Shaping a nanobody against a YbjN domain-containing protein

This site asks a binder to cover the exposed face of a β-sheet, where aliphatic and aromatic side chains lie among amides and charged groups. The chemical problem is to bury the greasy surface while giving its polar neighbours acceptable company. The target is a YbjN domain-containing protein from Bacteroidota, possibly one domain of it, and the binder is a nanobody. All structures and binding changes here are computed, and none has been confirmed by measurement.

Target sequence: MKKYILVPILLLVMGSVFAQTKPKPTVKKAVPELQKLFTGSGLPYKMVNDSVAVIPYEGENIASYQVIVQKISDLYIVYTNLTEALPGKIDDTKYKFLLQQNDYFDVVKIGMSADDNTVYVRADVYKAGITTALLARIIKQVANVTNIIGGDLK

Starting nanobody: EVQLVESGGGLVQPGGSLRLSCAASGRTSGLLSMGWFRQAPGQEREFVALILWLVGVADYSDSAKGRFTISRDNAKNTVYLQMNSLKPEDTGVYFCAATDEDFGDNSYWGQGTQVTVSS

Co-folded model of the target and the binder:
């Protein structure tokens, strides 16, 4: 049984809800800043919370995976968990190959968590100046690179 | 279900340091972020720091920037908050929080650890 979600406080300003002891007037919940960027995008997104969205993908080389978009600080971090998408296919014999692939892809990078060697495909985008079209393009680029690498590692 | 257990709180003099830990257990696959909030008596709970679980990007409140550092150890499902240059206004109960990828109620909270900064 899951507890209530309170992580939205991370990037949400529902500050008027917390500022005073008197009852807050009933207000329609504002559409989260991140969610507004998906309007008109055509992507089948789902909001996990106000700062996190998930977009499912099916590719020729990786049947099922998802792109995660996380709003943090002044960035949108757009990424996939490649290790999870290709269970058992990534070990230390693949790291040089994966690093070299960054020479072929614009904007998108393949990286590895220093902590546990989980491999990701990632792009960071500044919030300033972002548009629905740019975010959608970045999401599709991250998804495409993920699927290409999936083919290369089969 | 995820359980969060904080530790490392205590009494410290102004200018001192503390390191908080928060260990996650239970069904921890799918964690997206972990972070710290604090609450002084009679005050609302306020954001302190957050770290994204896979990619390691961190964010801080204005009051924490430059003094506090959040880090993670994914193998231990643990997040740390290194607090330096502590001030009396940092006094409060520090709560660990986590988000996972399930839709709906996907936040978890620990029970908190007391931090007291006073002479």
């Amino acid at each position: 049984m899951k507890k209530y979600i309170l992580v939205p406080i991370l990037l949400l300003v529902m500050g008027s809800v917390f500022a005073q002891t008197k009852p807050k007037p009933t207000v329609k919940k504002a559409v989260p800043e991140l969610q507004k960027l998906f309007t008109g995008s055509g992507l089948p997104y789902k909001m996990v919370n106000d700062s996190v969205a998930v977009i499912p993908y099916e590719g020729e080389n990786i049947a099922s995976y998802q792109v995660i978009v996380q709003k943090i600080s002044d960035l949108y971090i757009v990424y996939t968990n490649l290790t999870e998408a290709l269970p058992g296919k990534i070990d230390d014999t693949k790291y040089k190959f994966l690093l070299q692939q960054n020479d072929y892809f614009d904007v998108v990078k393949i990286g590895m968590s220093a902590d546990d060697n989980t491999v990701y495909v990632r792009a960071d985008v500044y919030k300033a100046g972002i548009t629905t079209a740019l975010l959608a393009r970045i999401i599709k680029q991250v998804a495409n690179v993920t699927n290409i690498i999936g083919g290369d590692l089969k | 279900e995820v359980q969060l257990v904080e530790s490392g709180g205590g009494l410290v003099q102004p200018g001192g340091s503390l390191r908080l830990s928060c260990a996650a257990s239970g069904r921890t696959s799918g964690l997206l972020s972990m972070g710290w909030f604090r609450q002084a008596p009679g005050q609302e709970r306020e954001f302190v720091a957050l770290i994204l679980w896979l990619v390691g990007v961190a964010d801080y409140s204005d009051s924490a920037k430059g003094r506090f550092t959040i880090s993670r150890d994914n193998a231990k499902n643990t997040v740390y908050l290194q607090m330096n240059s502590l001030k009396p206004e940092d006094t409060g109960v520090y709560f660990c929080a986590a988000t996972d990828e399930d839709f709906g109620d996907n936040s978890y909270w620990g029970q908190g650890t007391q931090v007291t900064v006073s002479s």

Numbering runs sequentially along each chain, not by an antibody scheme. Every mutation is in the binder, and each mutant is made from and compared with the baseline, the best design so far.

We begin in CDR2 with leucine in place of Val57 and asparagine in place of Ala58. The valine rests on target Ile72, which the alanine only grazes. Applied to the baseline, the pair is predicted to be binding-neutral and is not kept. Leu57 also reaches target Ile77 and Arg122, while Asn58 stays marginal, so the extra reach brings no evident benefit.

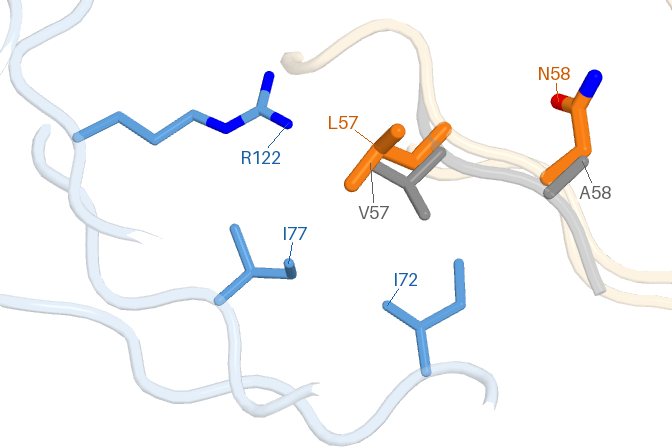
Leucine in place of Val57 and asparagine in place of Ala58, near target Ile72, Ile77 and Arg122, with old side chains gray, new ones orange and target residues blue. These views use one predicted model apiece and draw its polar contacts as dashes; the text follows the consensus of the predictions, so the two can differ.

Next come isoleucine in place of Leu54 and lysine in place of Gly56. The leucine lies against target Tyr79, Asn81, Thr118 and Tyr120; the glycine has no steady partner. The computed verdict is favorable, and this becomes the baseline. The pose shifts, Ile54 keeps only Tyr79 and Asn81, and both Lys56 and the binder's framework Arg72 form salt bridges with target Asp115. That acid also ceases to crowd binder Asp73, though it loses a hydrogen bond to binder Asn74. Better charge pairing plausibly helps, but this mutant cannot separate the two mutations.

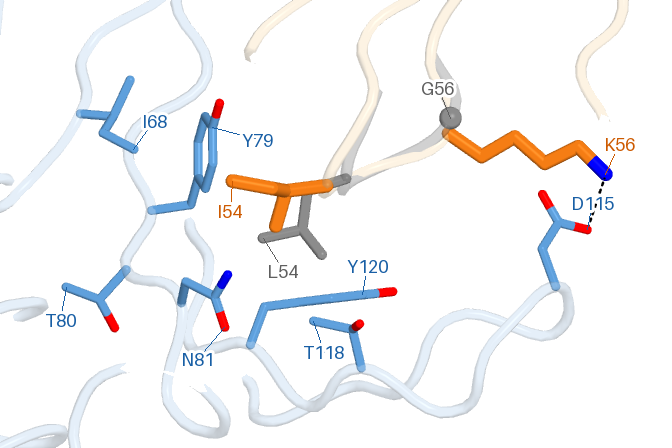
Isoleucine in place of Leu54 and lysine in place of Gly56, with target Tyr79, Asn81, Asp115 and Tyr120.

Now take threonine in place of Asp59, which touches target Ile72 and Ser73 and hydrogen-bonds to the serine's backbone. This mutation is predicted to disfavor binding. Thr59 retains only Ile72, and binder Asn74 loses its packing against target Asp115 and Asp116. The carboxylate probably anchors this edge of the interface.

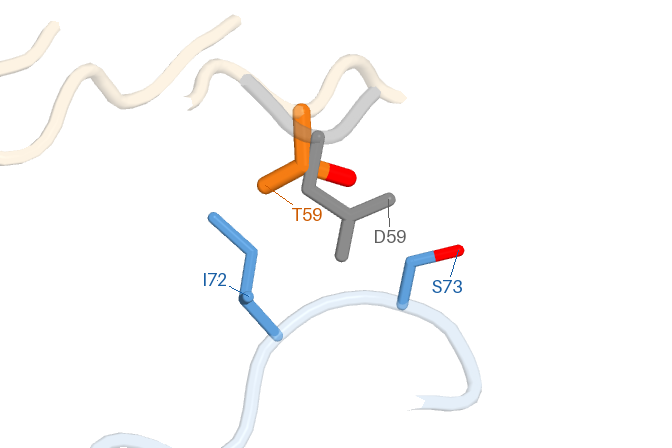
Threonine in place of Asp59, beside target Ile72 and Ser73.

In CDR3, we have isoleucine in place of Glu101, whose charge sits close to target Glu84. Taken alone, this mutant is expected to bind more tightly, and it is carried forward. Ile101 settles on target Val54, so the likely gain is twofold: a repulsion goes, and a nonpolar contact arrives.

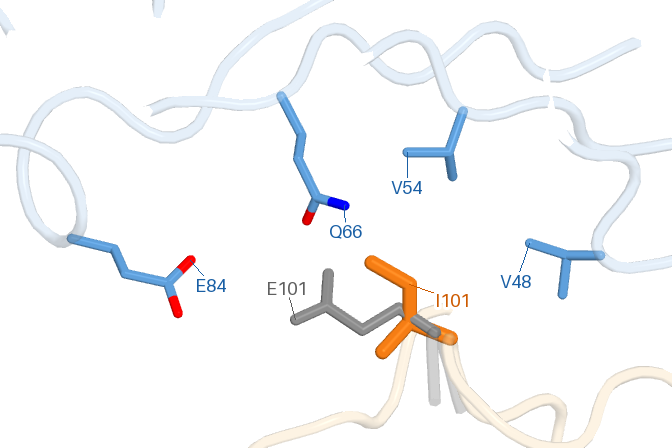
Isoleucine in place of Glu101, with target Val48, Val54, Gln66 and Glu84.

Another mutant has glycine in place of both Lys56, the partner of target Asp115, and Ile101, which covers target Val54. With these, the modelled binder grips far worse. No reliable pose emerges, so there are no new contacts to read. Removing holds in two loops at once may be too much, though their shares are unknown.

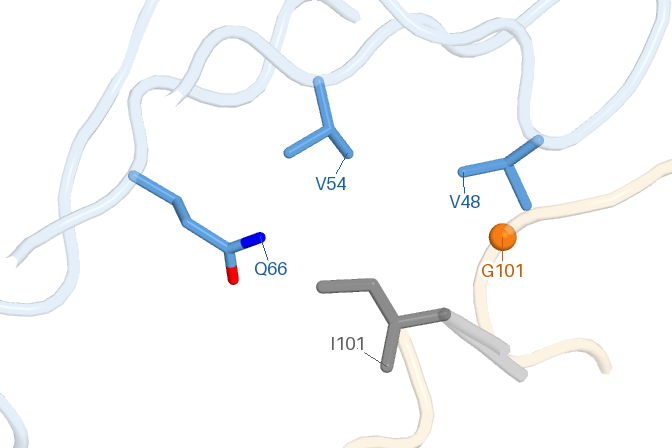
Glycine in place of Ile101, laid onto the earlier pose, with target Val48, Val54 and Gln66.

Consider aspartate in place of Thr99 with histidine in place of Tyr108. The threonine brushes target Val48 and Asn49, and the tyrosine makes no lasting contact. The pair is predicted to disfavor binding. Asp99 just grazes Asn49, His108 stays clear, and binder Lys56 loses its packing on target Asp115. These small changes do not readily explain the result.

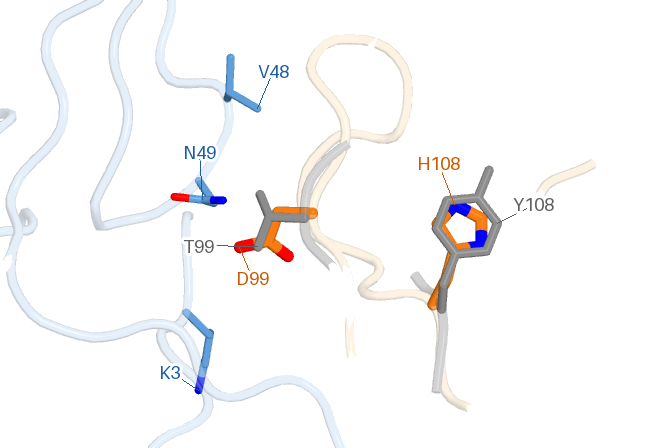
Aspartate in place of Thr99 and histidine in place of Tyr108, with target Lys3, Val48 and Asn49.

Then there is alanine in place of Gly104, which skims target Val48 and Asn49. Here the computed verdict is neutral, and the baseline stands. The methyl comes near target Lys46, Met47 and Val48, apparently too lightly to matter.

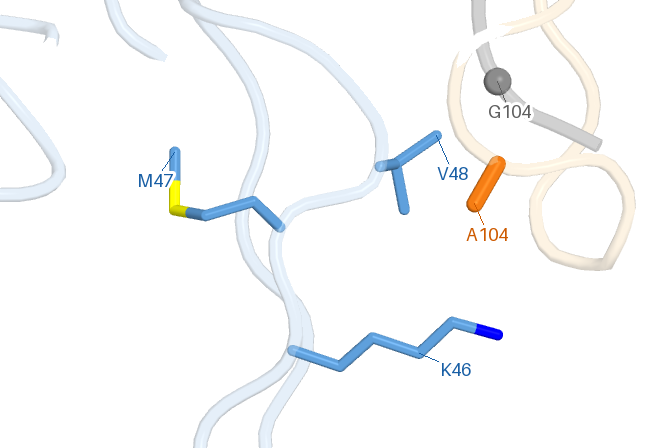
Alanine in place of Gly104, with the old binder laid onto the new pose, beside target Lys46, Met47 and Val48.

Serine in place of the same lightly touching Gly104 likewise has a neutral influence on predicted binding, and is not kept. Ser104 only brushes target Val48. The position seems to tolerate a small side chain without profiting from it.

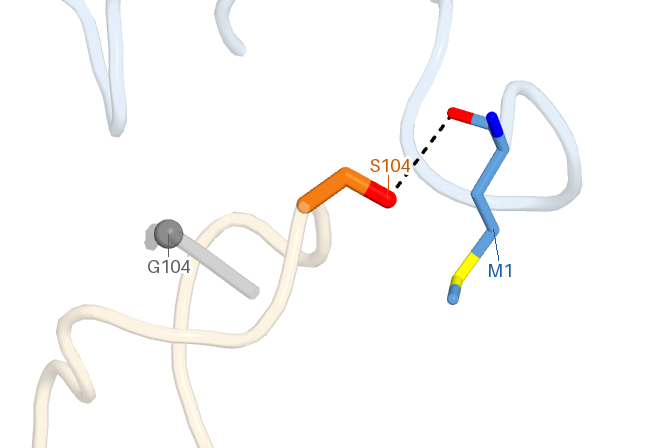
Serine in place of Gly104, with the old binder laid onto the new pose and target Met1 drawn.

Back in CDR2, we try leucine in place of Ile54, which sits on target Tyr79 and Asn81. This reversion is expected to bind less tightly. Leucine regains target Thr118 and Tyr120, while binder Lys56 loses its packing on target Asp115. Isoleucine thus makes its own contribution in this background despite touching less, perhaps because its β-branched shape suits the loop.

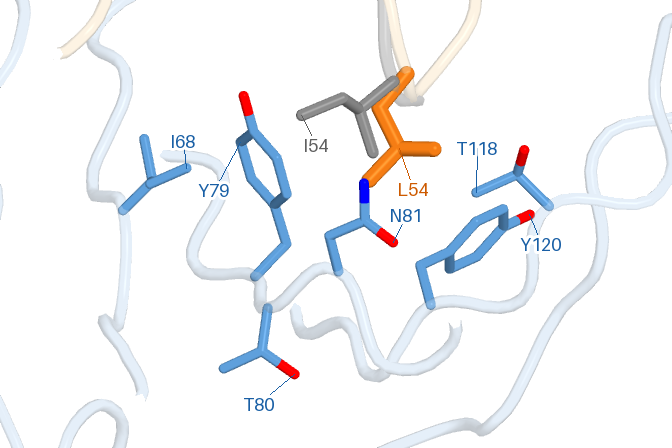
Leucine in place of Ile54, among target Tyr79, Asn81, Thr118 and Tyr120.

The next mutant pairs threonine in place of Val55 with glycine in place of Asp105. The valine nestles against target Tyr79, Tyr120 and Arg122, and the aspartate against target Asn49. The predicted grip is much worse. The pose shifts: Thr55 trades Tyr120 for target Ile77, Gly105 makes a backbone hydrogen bond with target Val48, and binder Ile54 leaves target Asn81. A hydroxyl may be costly in that aromatic niche, or the glycine may loosen CDR3; neither is tested alone.

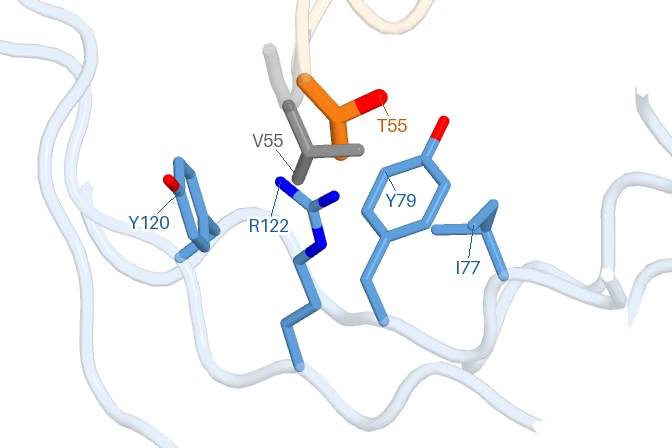
Threonine in place of Val55, with target Ile77, Tyr79, Tyr120 and Arg122.

With valine in place of Leu52, we alter a residue lying across target Gln70 and Ile72. The mutation disfavors binding in the prediction. Val52 keeps Gln70 but exchanges Ile72 for target Tyr79. Although other binder residues gain contacts, leucine's reach to Ile72 seems to count for more.

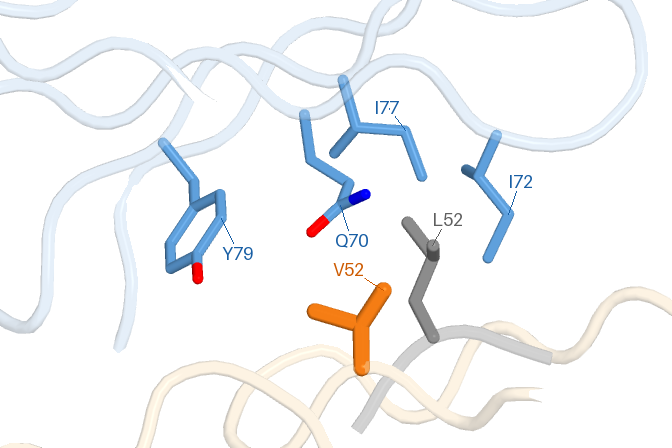
Valine in place of Leu52, with target Gln70, Ile72, Ile77 and Tyr79.

For phenylalanine in place of Ile101, the residue covering target Val54, the computed verdict is unfavorable. The ring leaves Val54 and leans on the polar target Gln66. Hydrophobicity alone appears insufficient; the side chain must also fit.

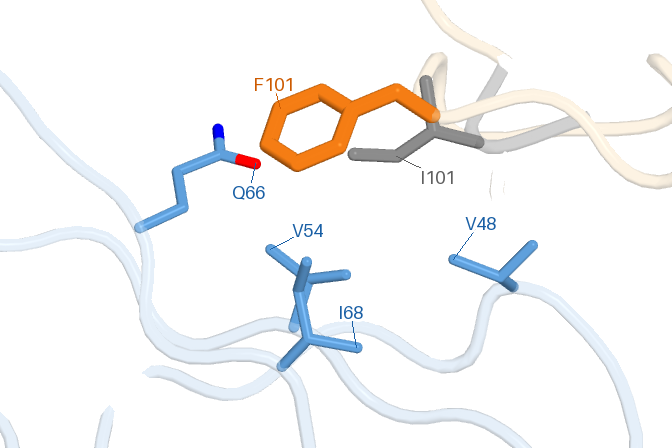
Phenylalanine in place of Ile101, with target Val48, Val54, Gln66 and Ile68.

Glutamine in place of Ile54 puts an amide where a hydrocarbon meets target Tyr79 and Asn81. It is predicted to disfavor binding. Gln54 keeps Tyr79 and hydrogen-bonds to Asn81, while binder Lys56 again loses its packing on target Asp115. The new bond presumably fails to repay the loss of isoleucine's compact fit.

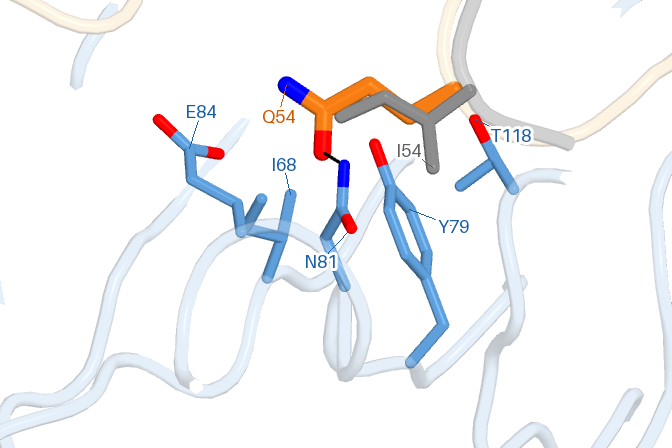
Glutamine in place of Ile54, with target Ile68, Tyr79 and Asn81.

Now combine tryptophan in place of Ile54, on target Tyr79 and Asn81, with phenylalanine in place of Ile101, on target Val54. This mutant is expected to bind far less tightly. Trp54 adds target Ile68, Phe101 again moves to target Gln66, and in the shifted pose binder Val55 loses target Arg122. The drop exceeds that for phenylalanine alone, suggesting that the bulky indole adds a cost.

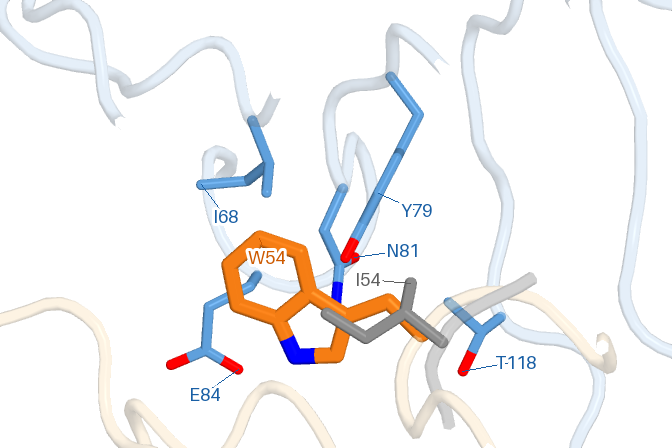
Tryptophan in place of Ile54, with target Ile68, Tyr79 and Asn81.

Leucine in place of Ile54 returns alongside glutamate in place of Asp59. The old residues hold target Tyr79 and Asn81, and target Ile72 and Ser73, respectively. The modelled grip is worse. Leu54 spreads as before, and Glu59 keeps the backbone hydrogen bond to Ser73 but no longer packs against it. The leucine could account for the decline by itself, so glutamate's effect remains uncertain.

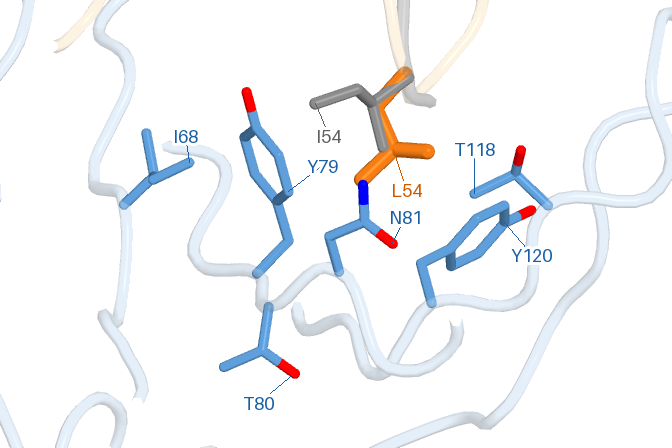
Leucine in place of Ile54, with target Tyr79, Asn81, Thr118 and Tyr120.

Next are alanine in place of Val57, now resting on target Ile72 and Ile77, and threonine in place of Gly104, which skims target Val48 and Asn49. The pair is predicted to favor binding and becomes the baseline. Ala57 largely withdraws, while Thr104 packs against target Lys46 and Val48, as neither alanine nor serine did. That foothold is a plausible cause, but the alanine may contribute too. Binder Lys56 loses its packing on target Asp115 yet keeps the salt bridge, so that packing seems dispensable.

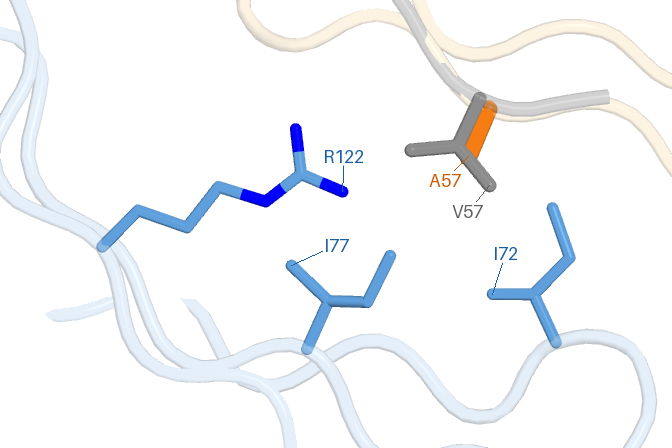
Alanine in place of Val57, near target Ile72, Ile77 and Arg122.

Take tryptophan in place of Lys56, salt-bridged to target Asp115, with glutamate in place of Ile101, now touching target Val54 and Ile68. The computed verdict is unfavorable. Trp56 offers a backbone hydrogen bond to target Arg122 instead of the salt bridge. Glu101 hydrogen-bonds to target Gln66 but again approaches target Glu84, and binder Thr104 slips off target Val48. Poorer charge matching at both positions probably contributes.

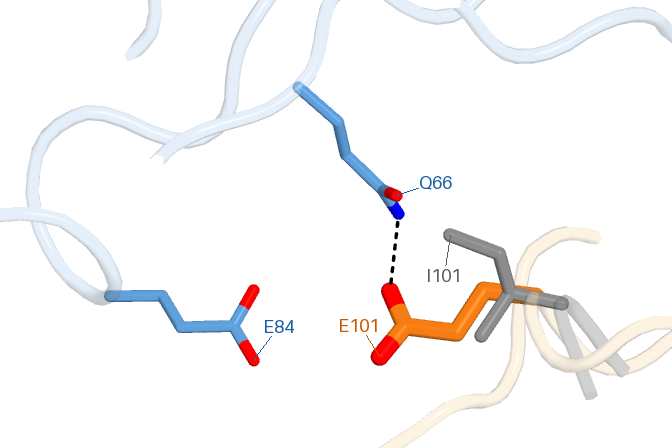
Glutamate in place of Ile101, with the old binder laid onto the new pose, beside target Gln66 and Glu84.

The best design therefore carries Ile54, Lys56, Ala57, Ile101 and Thr104. It is predicted to bind far better than the starting nanobody, with a confidently modelled interface.

Final nanobody: EVQLVESGGGLVQPGGSLRLSCAASGRTSGLLSMGWFRQAPGQEREFVALILWIVKAADYSDSAKGRFTISRDNAKNTVYLQMNSLKPEDTGVYFCAATDIDFTDNSYWGQGTQVTVSS

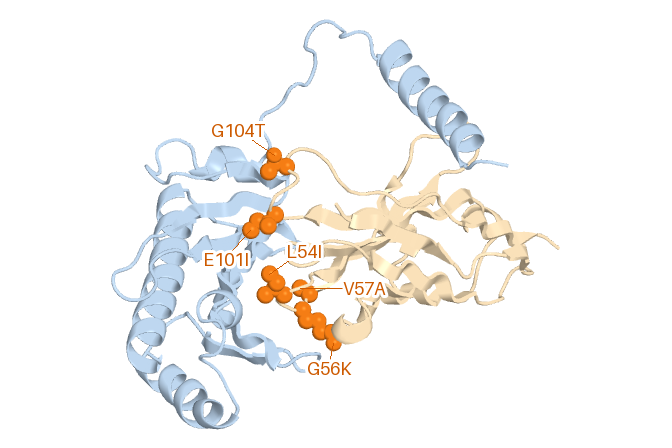
The final complex, with target pale blue, binder pale orange and side chains that differ from the start as orange spheres.

For this target, the predictions favor modest aliphatic side chains on the sheet: binder Leu52 over target Gln70 and Ile72, Ile54 on target Tyr79 and Asn81, and Ile101 on target Val54 and Ile68. Binder Val55 against the target's tyrosines and Thr104 on target Lys46 and Val48 belong with them, though their support comes from paired mutations, as does that for a small residue at binder position 57. At the rim, the models favor positive charge from binder Lys56 and Arg72 facing target Asp115, and the carboxylate of binder Asp59 on the backbone of target Ser73. They argue against an acid near target Glu84, large rings at binder positions 54 and 101, leucine or glutamine at 54, shortening Leu52, and stripping positions 56 and 101 together. Throughout, shape and charge appear to matter more than how much of the target a side chain touches.